# Substitutions in a nanobody against 2-C-methyl-D-erythritol 4-phosphate cytidylyltransferase

A surface that mixes charged and greasy side chains poses an awkward chemical problem. Covering the hydrocarbon is favorable, but it also strips water from nearby polar groups, which then need new partners. This nanobody faced such a site, made of helices, strands and loops, on 2-C-methyl-D-erythritol 4-phosphate cytidylyltransferase from Alginatibacterium sediminis. All structures and binding outcomes here were computed, and none was measured.

Target sequence: MTLISFTAVIPAAGIGQRMQSKQAKQYMQLQGKSVLEHTLAVFDTHPLVSEIIVVVSPNDVEFEKMAVQLSTPLKTVLGGDERYDSVLAGLKSLPSHRWVLIHDAARPCLRTSDITRLIDSLEHFKHGAILASKVRDTMKRGDFEARIETTVERNQLWHAQTPQLFKSELLTEAIESALAAGIGLTDEAQAMEFAGYAVGLVEGHDDNLKITRPNDLALAQFYLDNQLGNKHA

Starting nanobody: QVQLVESGGGLVQAEGSLRLSCLVSGDIFSDYAVGWYRQAPGKQREFVARIFPAGNTNYADSVRGRFTISKDNSKKTLYLQMGSLQPEDTAVYYCRLDGFPDYWGQGTQVTVSS

Structure prediction before any mutation:
């Protein structure tokens, strides 16, 4: 069988507003490397990932300073004001007919094996899939006064994660169509849902956190240590 | 097994019209994005039009306003109504289902004479 190759697209143009530091969260240090460096390394080691696209802010002066040394070819692209603008910029830099893995720059603990499981899921989910984790806690919907309106049934609820795996031209068109319809997109899967595609869910790991709060960095350090120690046991 | 069979091509004078059809075998038609591509001699294959599963459409700028894509899920048939045809529209037209894997038809020739 001829191997299909995949492109990773990493939107990294945002400034983290929830962090208590002036530095963008993807450039914060984690075990002697930036969060973004850890994230990129996961894709660099995957045999089916043949290209990495990092989407940076037009004002970004940090990426060049990192002097990233990867085996996998890497390109940078200038992003826009919103996440979907940066994703579109990355997608439009690619030849047509590519399968793409869209992944948050601030998720450094992704496991290479979960990338493999997501790719393998195309056998069942012909139009793409995302990593996700099942909701385990009771979920409440609140009102504007922070009172409980209702308990939301958690059966079949999932926390969406990344990577999100789609075909580049279909995702590009789906995003543009959703934006033209006034849809407020929160992830790439939502655009594909609006276009009518059945999008798969592939169970990932709870340690695939997105760094959004000050304490998340310490937790990410713990998870990375745990993953490296377990590989040598 | 999925097969795509195009029909409706031919020779037409400039400013004329043609309607292309693509019959899709298999149960996947209504769930896929379906579309048309074309390839002129010596050029790369290019996008023409697509319908998403939700019914939204997209067109290449070069054909917007002149071509209309549609489908009939019960007949598993994709259509391309081509109007105001110009010599530049001369190409082999292919229907396609986009997914894992992609499916292509064999193509139908459209020739627009001046």
């Amino acid at each position: 069988m001829t191997l299909i190759s995949f492109t990773a697209v990493i939107p990294a143009a945002g400034i983290g507003q929830r962090m208590q530091s002036k530095q963008a969260k993807q450039y914060m240090q984690l075990q002697g490397k930036s969060v973004l460096e850890h994230t990129l390394a996961v894709f660099d080691t995957h045999p089916l990932v043949s290209e990495i696209i990092v989407v940076v802010s037009p004002n970004d002066v940090e990426f060049e300073k990192m002097a990233v040394q990867l085996s996998t070819p890497l390109k940078t692209v200038l992003g826009g004001d919103e996440r979907y603008d940066s994703v579109l910029a990355g997608l439009k830099s690619l030849p047509s007919h590519r399968w793409v893995l869209i992944h948050d720059a601030a998720r450094p603990c992704l496991r290479t094996s979960d990338i493999t499981r997501l790719i393998d899921s195309l056998e069942h989910f012909k139009h793409g899939a995302i990593l996700a984790s099942k909701v385990r806690d009771t979920m409440k919907r609140g009102d504007f006064e922070a009172r409980i309106e209702t308990t939301v049934e958690r059966n079949q609820l999932w926390h969406a994660q990344t990577p999100q795996l789609f075909k580049s031209e279909l995702l590009t068109e789906a995003i543009e169509s959703a934006l033209a319809a006034g849809i407020g997109l929160t992830d790439e899967a939502q655009a594909m849902e609006f276009a009518g595609y059945a999008v798969g869910l592939v169970e990932g790991h709870d340690d695939n956190l997105k760094i959004t709060r000050p304490n998340d960095l310490a937790l990410a350090q713990f998870y990375l240590d745990n993953q490296l120690g377990n590989k040598h046991a | 097994q999925v097969q795509l069979v195009e029909s409706g091509g031919g020779l037409v004078q400039a400013e004329g019209s043609l309607r292309l059809s693509c019959l899709v075998s298999g149960d996947i038609f209504s769930d896929y994005a379906v579309g048309w591509y074309r390839q002129a001699p010596g050029k790369q294959r290019e996008f023409v039009a697509r319908i998403f599963p939700a019914g939204n459409t997209n067109y290449a700028d070069s054909v917007r306003g002149r071509f209309t894509i549609s489908k009939d899920n019960s007949k598993k048939t994709l259509y391309l109504q081509m109007g105001s045809l110009q010599p530049e529209d001369t190409a082999v037209y292919y229907c396609r289902l986009d997914g894992f894997p992609d499916y292509w038809g064999q193509g139908t020739q459209v020739t627009v004479s001046s």

Numbering runs sequentially along each chain and follows no antibody scheme. Each candidate was made from, and compared with, the best design so far, which I call the baseline.

## Phe52Lys and Asp102Trp

The way I see it, Phe52Lys with Asp102Trp was a large loss for predicted binding. In the baseline, Phe52 in CDR2 lay against target Glu173 and Ala195, while Asp102 in CDR3 formed a salt bridge with target Lys167. The candidate removed both an aromatic face and a charge pair, and could not be placed reliably. Neither substitution could be blamed alone, and both were dropped.

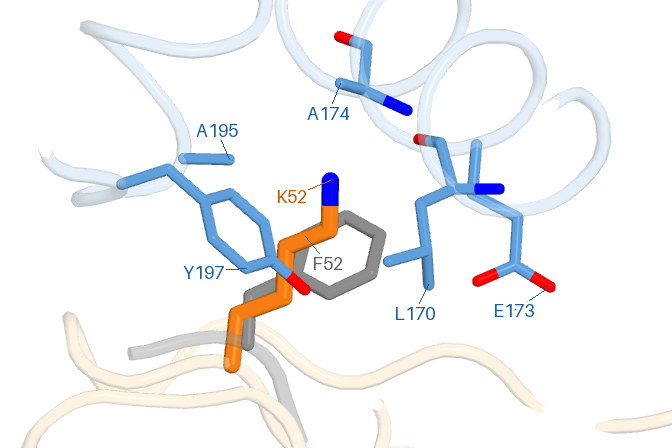
Phe52Lys, laid onto the earlier design's pose, with the old side chain gray, the new one orange, and target residues including Glu173, Ala195 and Tyr197 blue. The close-ups each come from a single predicted structure, whose polar contacts are dashed; some don't hold up in repeat predictions, and the text doesn't count them.

## Arg50Lys on the starting design

In the computational screen, Arg50Lys was predicted to weaken binding severely. Arg50 in CDR2 had rested on target Leu170 and paired with Glu173 on the same helix. Lysine kept the charge, yet gave no trustworthy pose, which suggested that arginine's reach or broad guanidinium group mattered. The baseline stood.

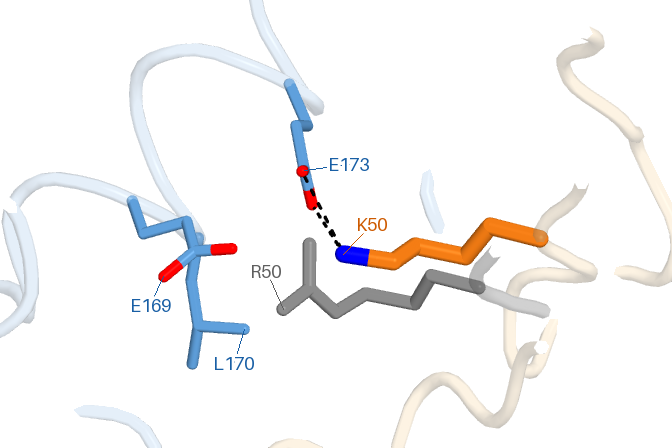
Arg50Lys beside target Glu169, Leu170 and Glu173.

## Phe100Tyr

Incorporating Phe100Tyr boosted predicted affinity. Either ring at this CDR3 position nestled against target Ile4, Trp99, Leu122 and Lys126, with a main-chain hydrogen bond to Lys126. Elsewhere, binder Ala33 traded packing on target Tyr197 for a backbone hydrogen bond, and binder Phe52 reached target Leu170. The added hydroxyl had no evident partner, so the benefit may have come from subtle reseating. This candidate became the baseline.

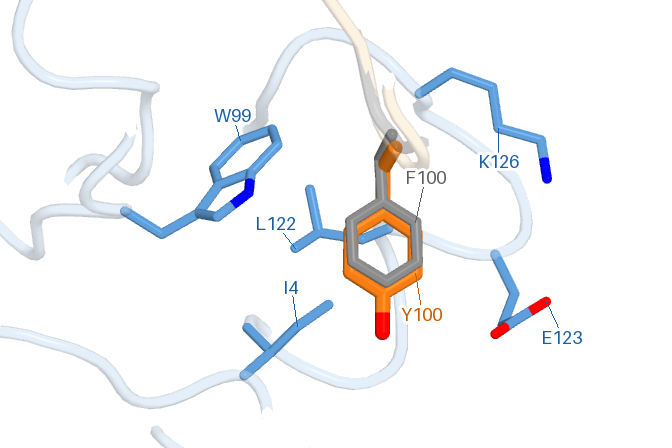
Phe100Tyr among target Ile4, Trp99, Leu122 and Lys126.

## Tyr32Ile

The CDR1 substitution Tyr32Ile left modelled binding about as it was. Tyrosine had leaned on the target loop residue His127, whereas isoleucine only grazed target Lys126, His127 and Tyr197. Binder Asp31 also lost its backbone hydrogen bond to His127. These contacts seemed dispensable, but with nothing gained, Tyr32 stayed.

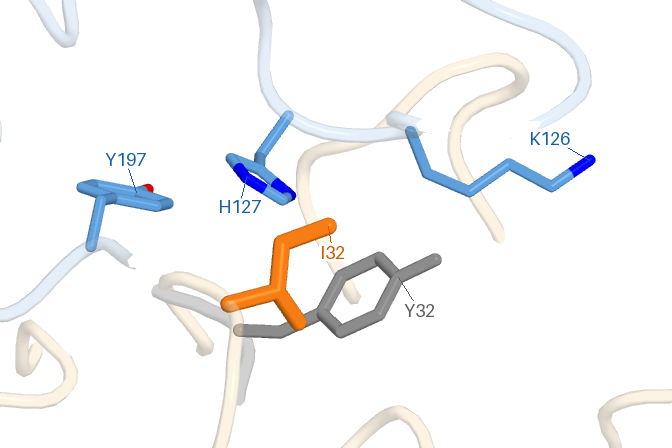
Tyr32Ile near target Lys126, His127 and Tyr197.

## Asp98Val

When the binder carried Asp98Val, its computed affinity fell. In this baseline, Asp98 in CDR3 paired with target Lys167 and touched Leu170, though it sat near the like charge of Glu169. Valine offered only packing, against target Leu170 and Glu173. The pose shifted, and despite some new contacts, binder Arg50 lost its hold on target Glu169 and Leu170. The lost charge pairing probably outweighed any relief of repulsion, and Asp98 was retained.

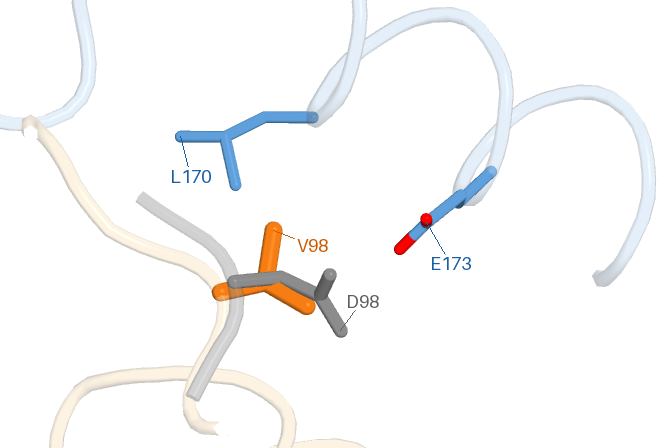
Asp98Val by target Leu170 and Glu173, with the old binder laid onto the new pose.

## Tyr100Gln

As I read the prediction, Tyr100Gln was a major loss for binding. No dependable pose remained once the ring was taken from the patch around target Ile4, Trp99 and Leu122. Phenylalanine and tyrosine had both fitted there, so the patch likely needed a broad aromatic surface that a flexible amide could not supply. Tyr100 stayed.

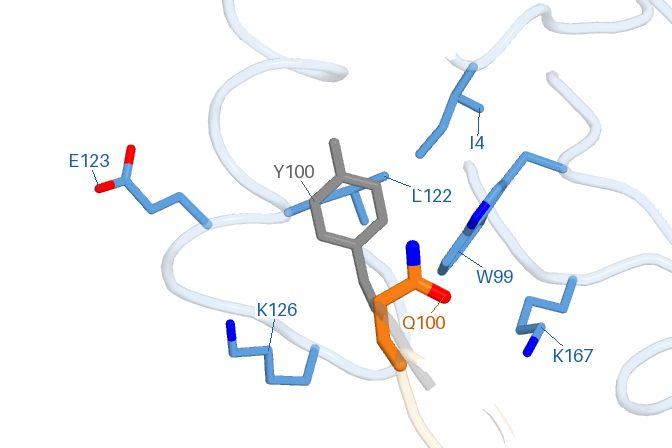
Tyr100Gln with target Ile4, Trp99, Leu122 and Lys126.

## Pro53Leu and Asp102Lys

Pro53Leu with Asp102Lys was predicted to weaken binding greatly. Pro53 in CDR2 had fitted against the target loop at Gly196 and Tyr197, and binder Asp102 had paired with target Lys167. The candidate's placement was too uncertain to interpret. Repulsion between lysines was plausible, as was disruption of CDR2 without its rigid proline, but the effects could not be separated. Both substitutions were discarded.

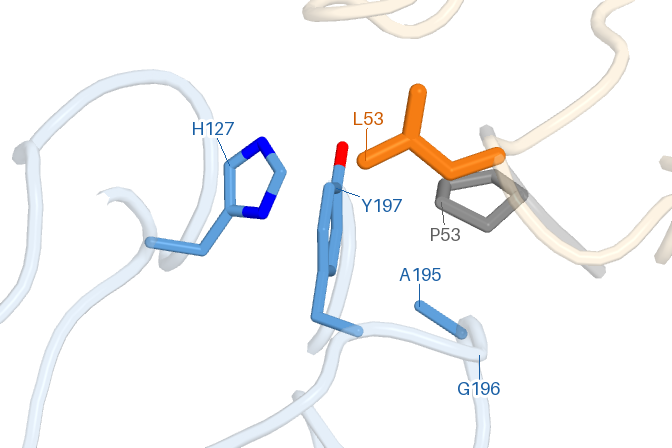
Pro53Leu near target Ala195, Gly196 and Tyr197.

## Ala54Gly and Asn56Leu

Incorporating Ala54Gly and Asn56Leu, both in CDR2, raised expected affinity. Glycine gave up alanine's packing against target Ala195 but preserved the hydrogen bond between their backbones. Leucine exchanged asparagine's hydrogen bond to target Ser177 for nonpolar contact with Phe194 and Ala195. Burying hydrocarbon may have paid better than that polar bond, or glycine may have relaxed the turn. The pair entered the baseline together.

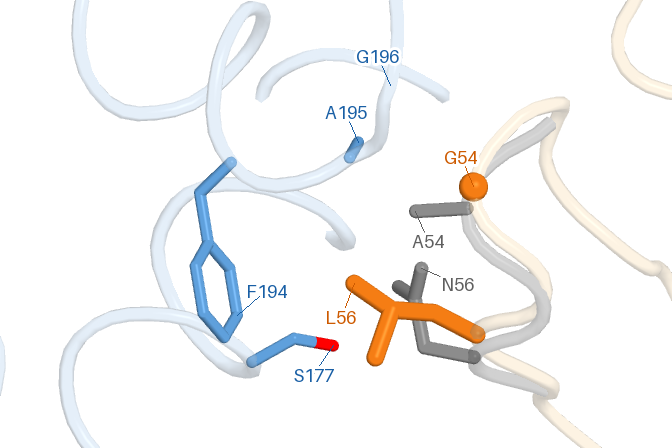
Ala54Gly and Asn56Leu alongside target Ser177, Phe194, Ala195 and Gly196.

## Asp102Gly

The CDR3 substitution Asp102Gly weakened modelled binding. The salt bridge to target Lys167 disappeared, and glycine made no consistent contact in its place. Amid other rearrangements, binder Arg96 lost its hydrogen bond to target His97, and binder Phe52 left target Leu170. This single change pointed to a useful carboxylate, although extra loop flexibility could also have hurt. Asp102 was kept.

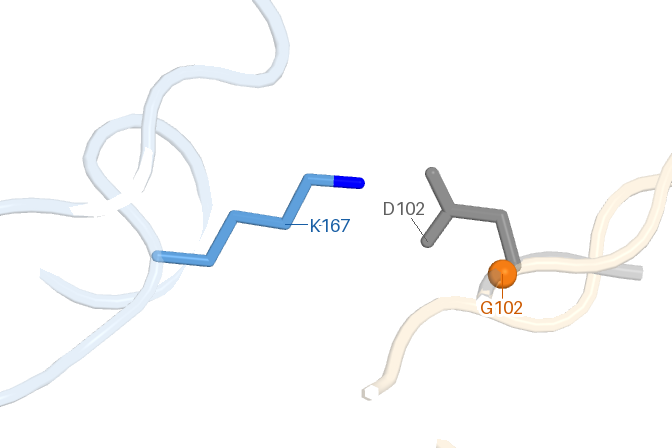
Asp102Gly opposite target Lys167.

## Arg50Lys on the Gly54 and Leu56 baseline

When the updated binder carried Arg50Lys, its predicted affinity fell steeply. Arginine had still been touching target Leu170 and pairing with Glu173, and lysine again yielded no credible complex. The gains elsewhere apparently could not compensate, so the baseline was unchanged.

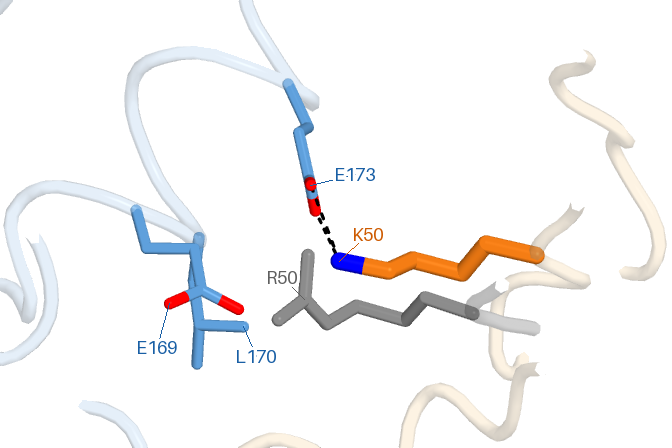
Arg50Lys with target Glu169, Leu170 and Glu173.

## Asn58Ile and Asp98Asn

To my eye, Asn58Ile with Asp98Asn was a heavy loss for computed binding. In CDR2, Ile58 still touched target Glu173 but could not hydrogen-bond to it. In CDR3, Asn98 stayed on target Leu170 and replaced the Lys167 salt bridge with hydrogen bonds to Lys167 and Glu169.

Binder Arg96 even gained a salt bridge to target Glu169, and binder Gly99 a backbone hydrogen bond to Lys167. The new polar contacts seemingly did not repay the lost ones, though either substitution could have been responsible. Neither was carried forward.

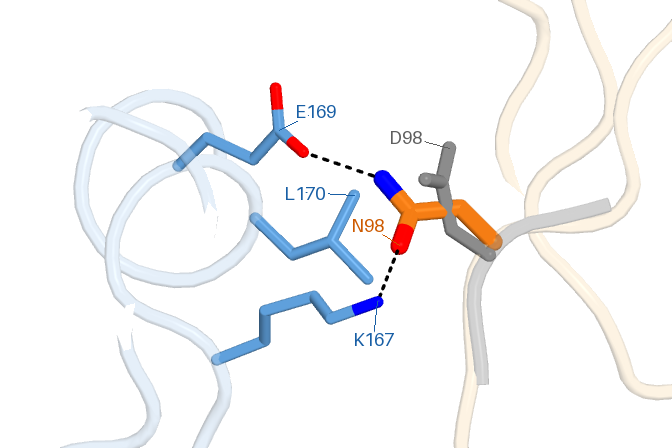
Asp98Asn beside target Lys167, Glu169 and Leu170.

## Phe52His

In the screen, Phe52His was predicted to strengthen binding. Histidine preserved the ring's packing against target Leu170, Glu173 and Tyr197, let go of Ala195, and added hydrogen bonds to Glu173 and Tyr197. Binder Ala33 lost its backbone bond to Tyr197. A flat ring with polar nitrogens probably suited this half-polar spot better than pure hydrocarbon did. His52 joined the baseline.

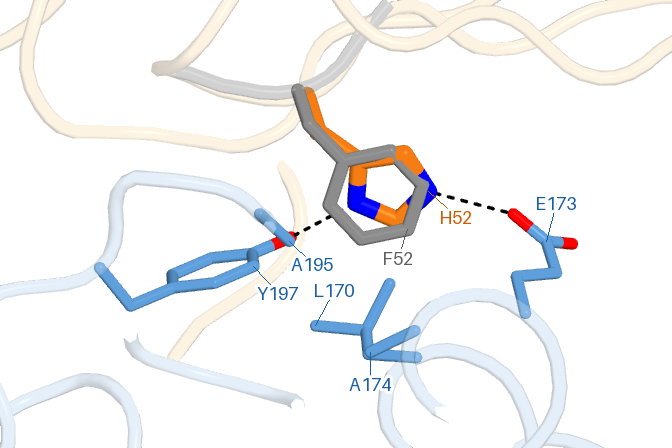
Phe52His among target Leu170, Glu173, Ala195 and Tyr197.

## Asp31Thr and Ala33Ser

Incorporating Asp31Thr and Ala33Ser in CDR1 did not appreciably alter predicted affinity. Asp31 had made a backbone hydrogen bond to target His127, which threonine merely brushed. Serine sat against target Leu170 and Tyr197 just as alanine had. The pair was not adopted.

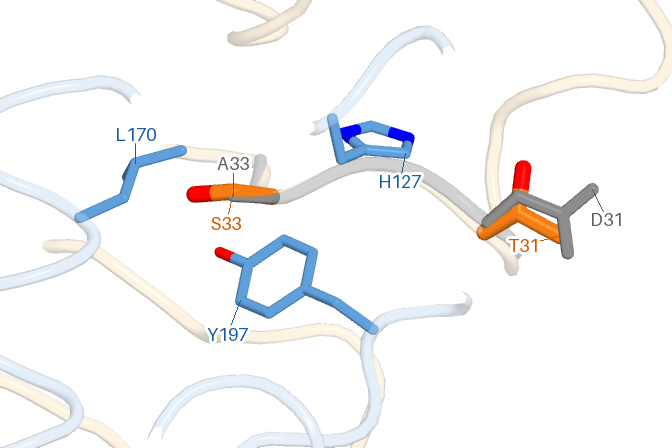
Asp31Thr and Ala33Ser near target His127, Leu170 and Tyr197.

## Ala33Ser

On its own, Ala33Ser left computed binding essentially as it was. Either small side chain touched target Leu170 and Tyr197, and the hydroxyl found no partner across the interface. Read with the previous candidate, this implied that Asp31Thr was also roughly neutral. Ala33 remained.

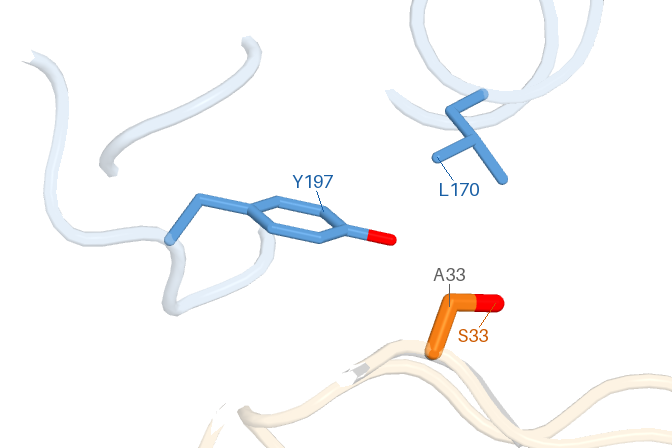
Ala33Ser next to target Leu170 and Tyr197.

## Asp102Phe

When the binder carried Asp102Phe, its expected affinity dropped sharply. The ring lay against target Lys167 but could not balance its charge, and binder Asp98 lost contact with target Leu170. Since both removing and enlarging this side chain had hurt, the missing negative charge was the likeliest common cause. The baseline kept Asp102.

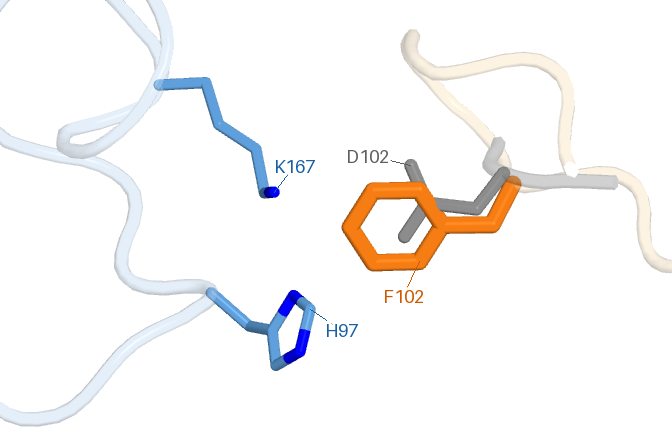
Asp102Phe with target His97 and Lys167.

## Arg50Lys on the His52 baseline

The way I read it, Arg50Lys was a loss for predicted binding here too, though less drastic than before. Lysine reproduced arginine's packing on target Leu170 and Glu173, and its salt bridge to Glu173. However, binder Ala33 and His52 came off Leu170, and binder Asn58 lost its hydrogen bond to Glu173. I inferred that arginine helped to seat its neighbors as well as supplying charge. It was retained.

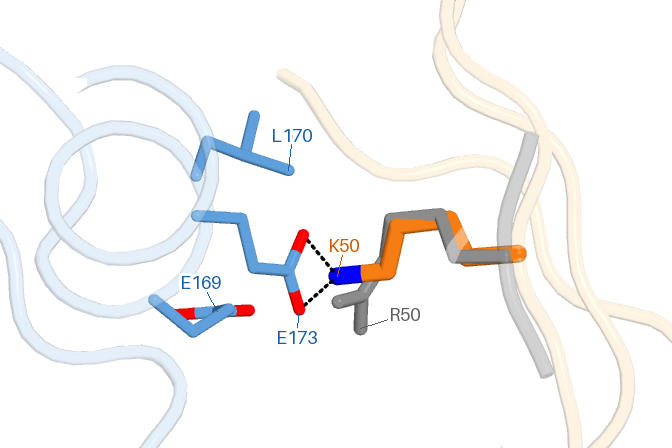
Arg50Lys facing target Glu169, Leu170 and Glu173.

## Asp31Thr and Tyr32Leu

Asp31Thr with Tyr32Leu was predicted to strengthen binding. Thr31 gave up the backbone hydrogen bond to target His127, only skimming it and Tyr197. Leu32 lay against both target Lys126 and His127, where tyrosine had engaged only His127. Binder Tyr100 meanwhile exchanged its packing on Lys126 for an additional backbone hydrogen bond.

Because Asp31Thr had looked neutral, leucine was the likelier contributor, perhaps fitting this loop better than the beta-branched isoleucine had. It was never tested alone, however, and both substitutions were kept.

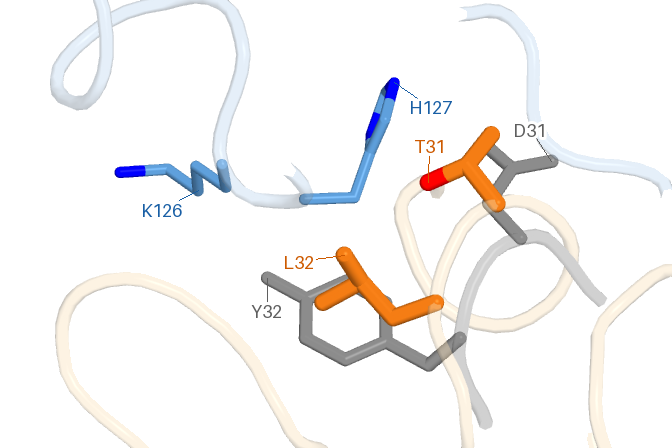
Asp31Thr and Tyr32Leu beside target Lys126 and His127.

## The resulting design

The best design combined Asp31Thr, Tyr32Leu, Phe52His, Ala54Gly, Asn56Leu and Phe100Tyr. Its predicted binding was far better than the starting nanobody's, and its interface was modelled with confidence.

Final sequence: QVQLVESGGGLVQAEGSLRLSCLVSGDIFSTLAVGWYRQAPGKQREFVARIHPGGLTNYADSVRGRFTISKDNSKKTLYLQMGSLQPEDTAVYYCRLDGYPDYWGQGTQVTVSS

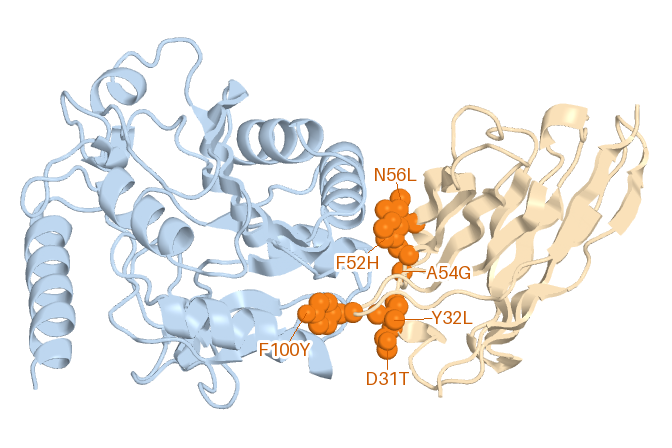
The whole final complex, with the target pale blue, the binder pale orange, and side chains that differ from the start as orange spheres.

## What this target wanted from a binder

In CDR3, the predictions favored an aromatic ring at position 100, tyrosine over phenylalanine, to cover target Ile4, Trp99 and Leu122. They also favored aspartates at binder positions 98 and 102, both paired with target Lys167.

In CDR2, they favored arginine at 50 and histidine at 52, which combined packing on target Leu170 with polar bonds to Glu173. Binder Asn58 shared that glutamate and binder Pro53 met target Gly196 and Tyr197, although neither was changed alone. Binder Gly54 and Leu56 helped as a pair, with the leucine ending up against target Glu173 and Ser177. CDR1 was more tolerant, accepting alanine or serine at 33 and doing best with Thr31 and Leu32 together.

The changes to avoid, according to the predictions, were lysine at binder position 50, glutamine in place of the ring at 100, and removal of either acid facing target Lys167.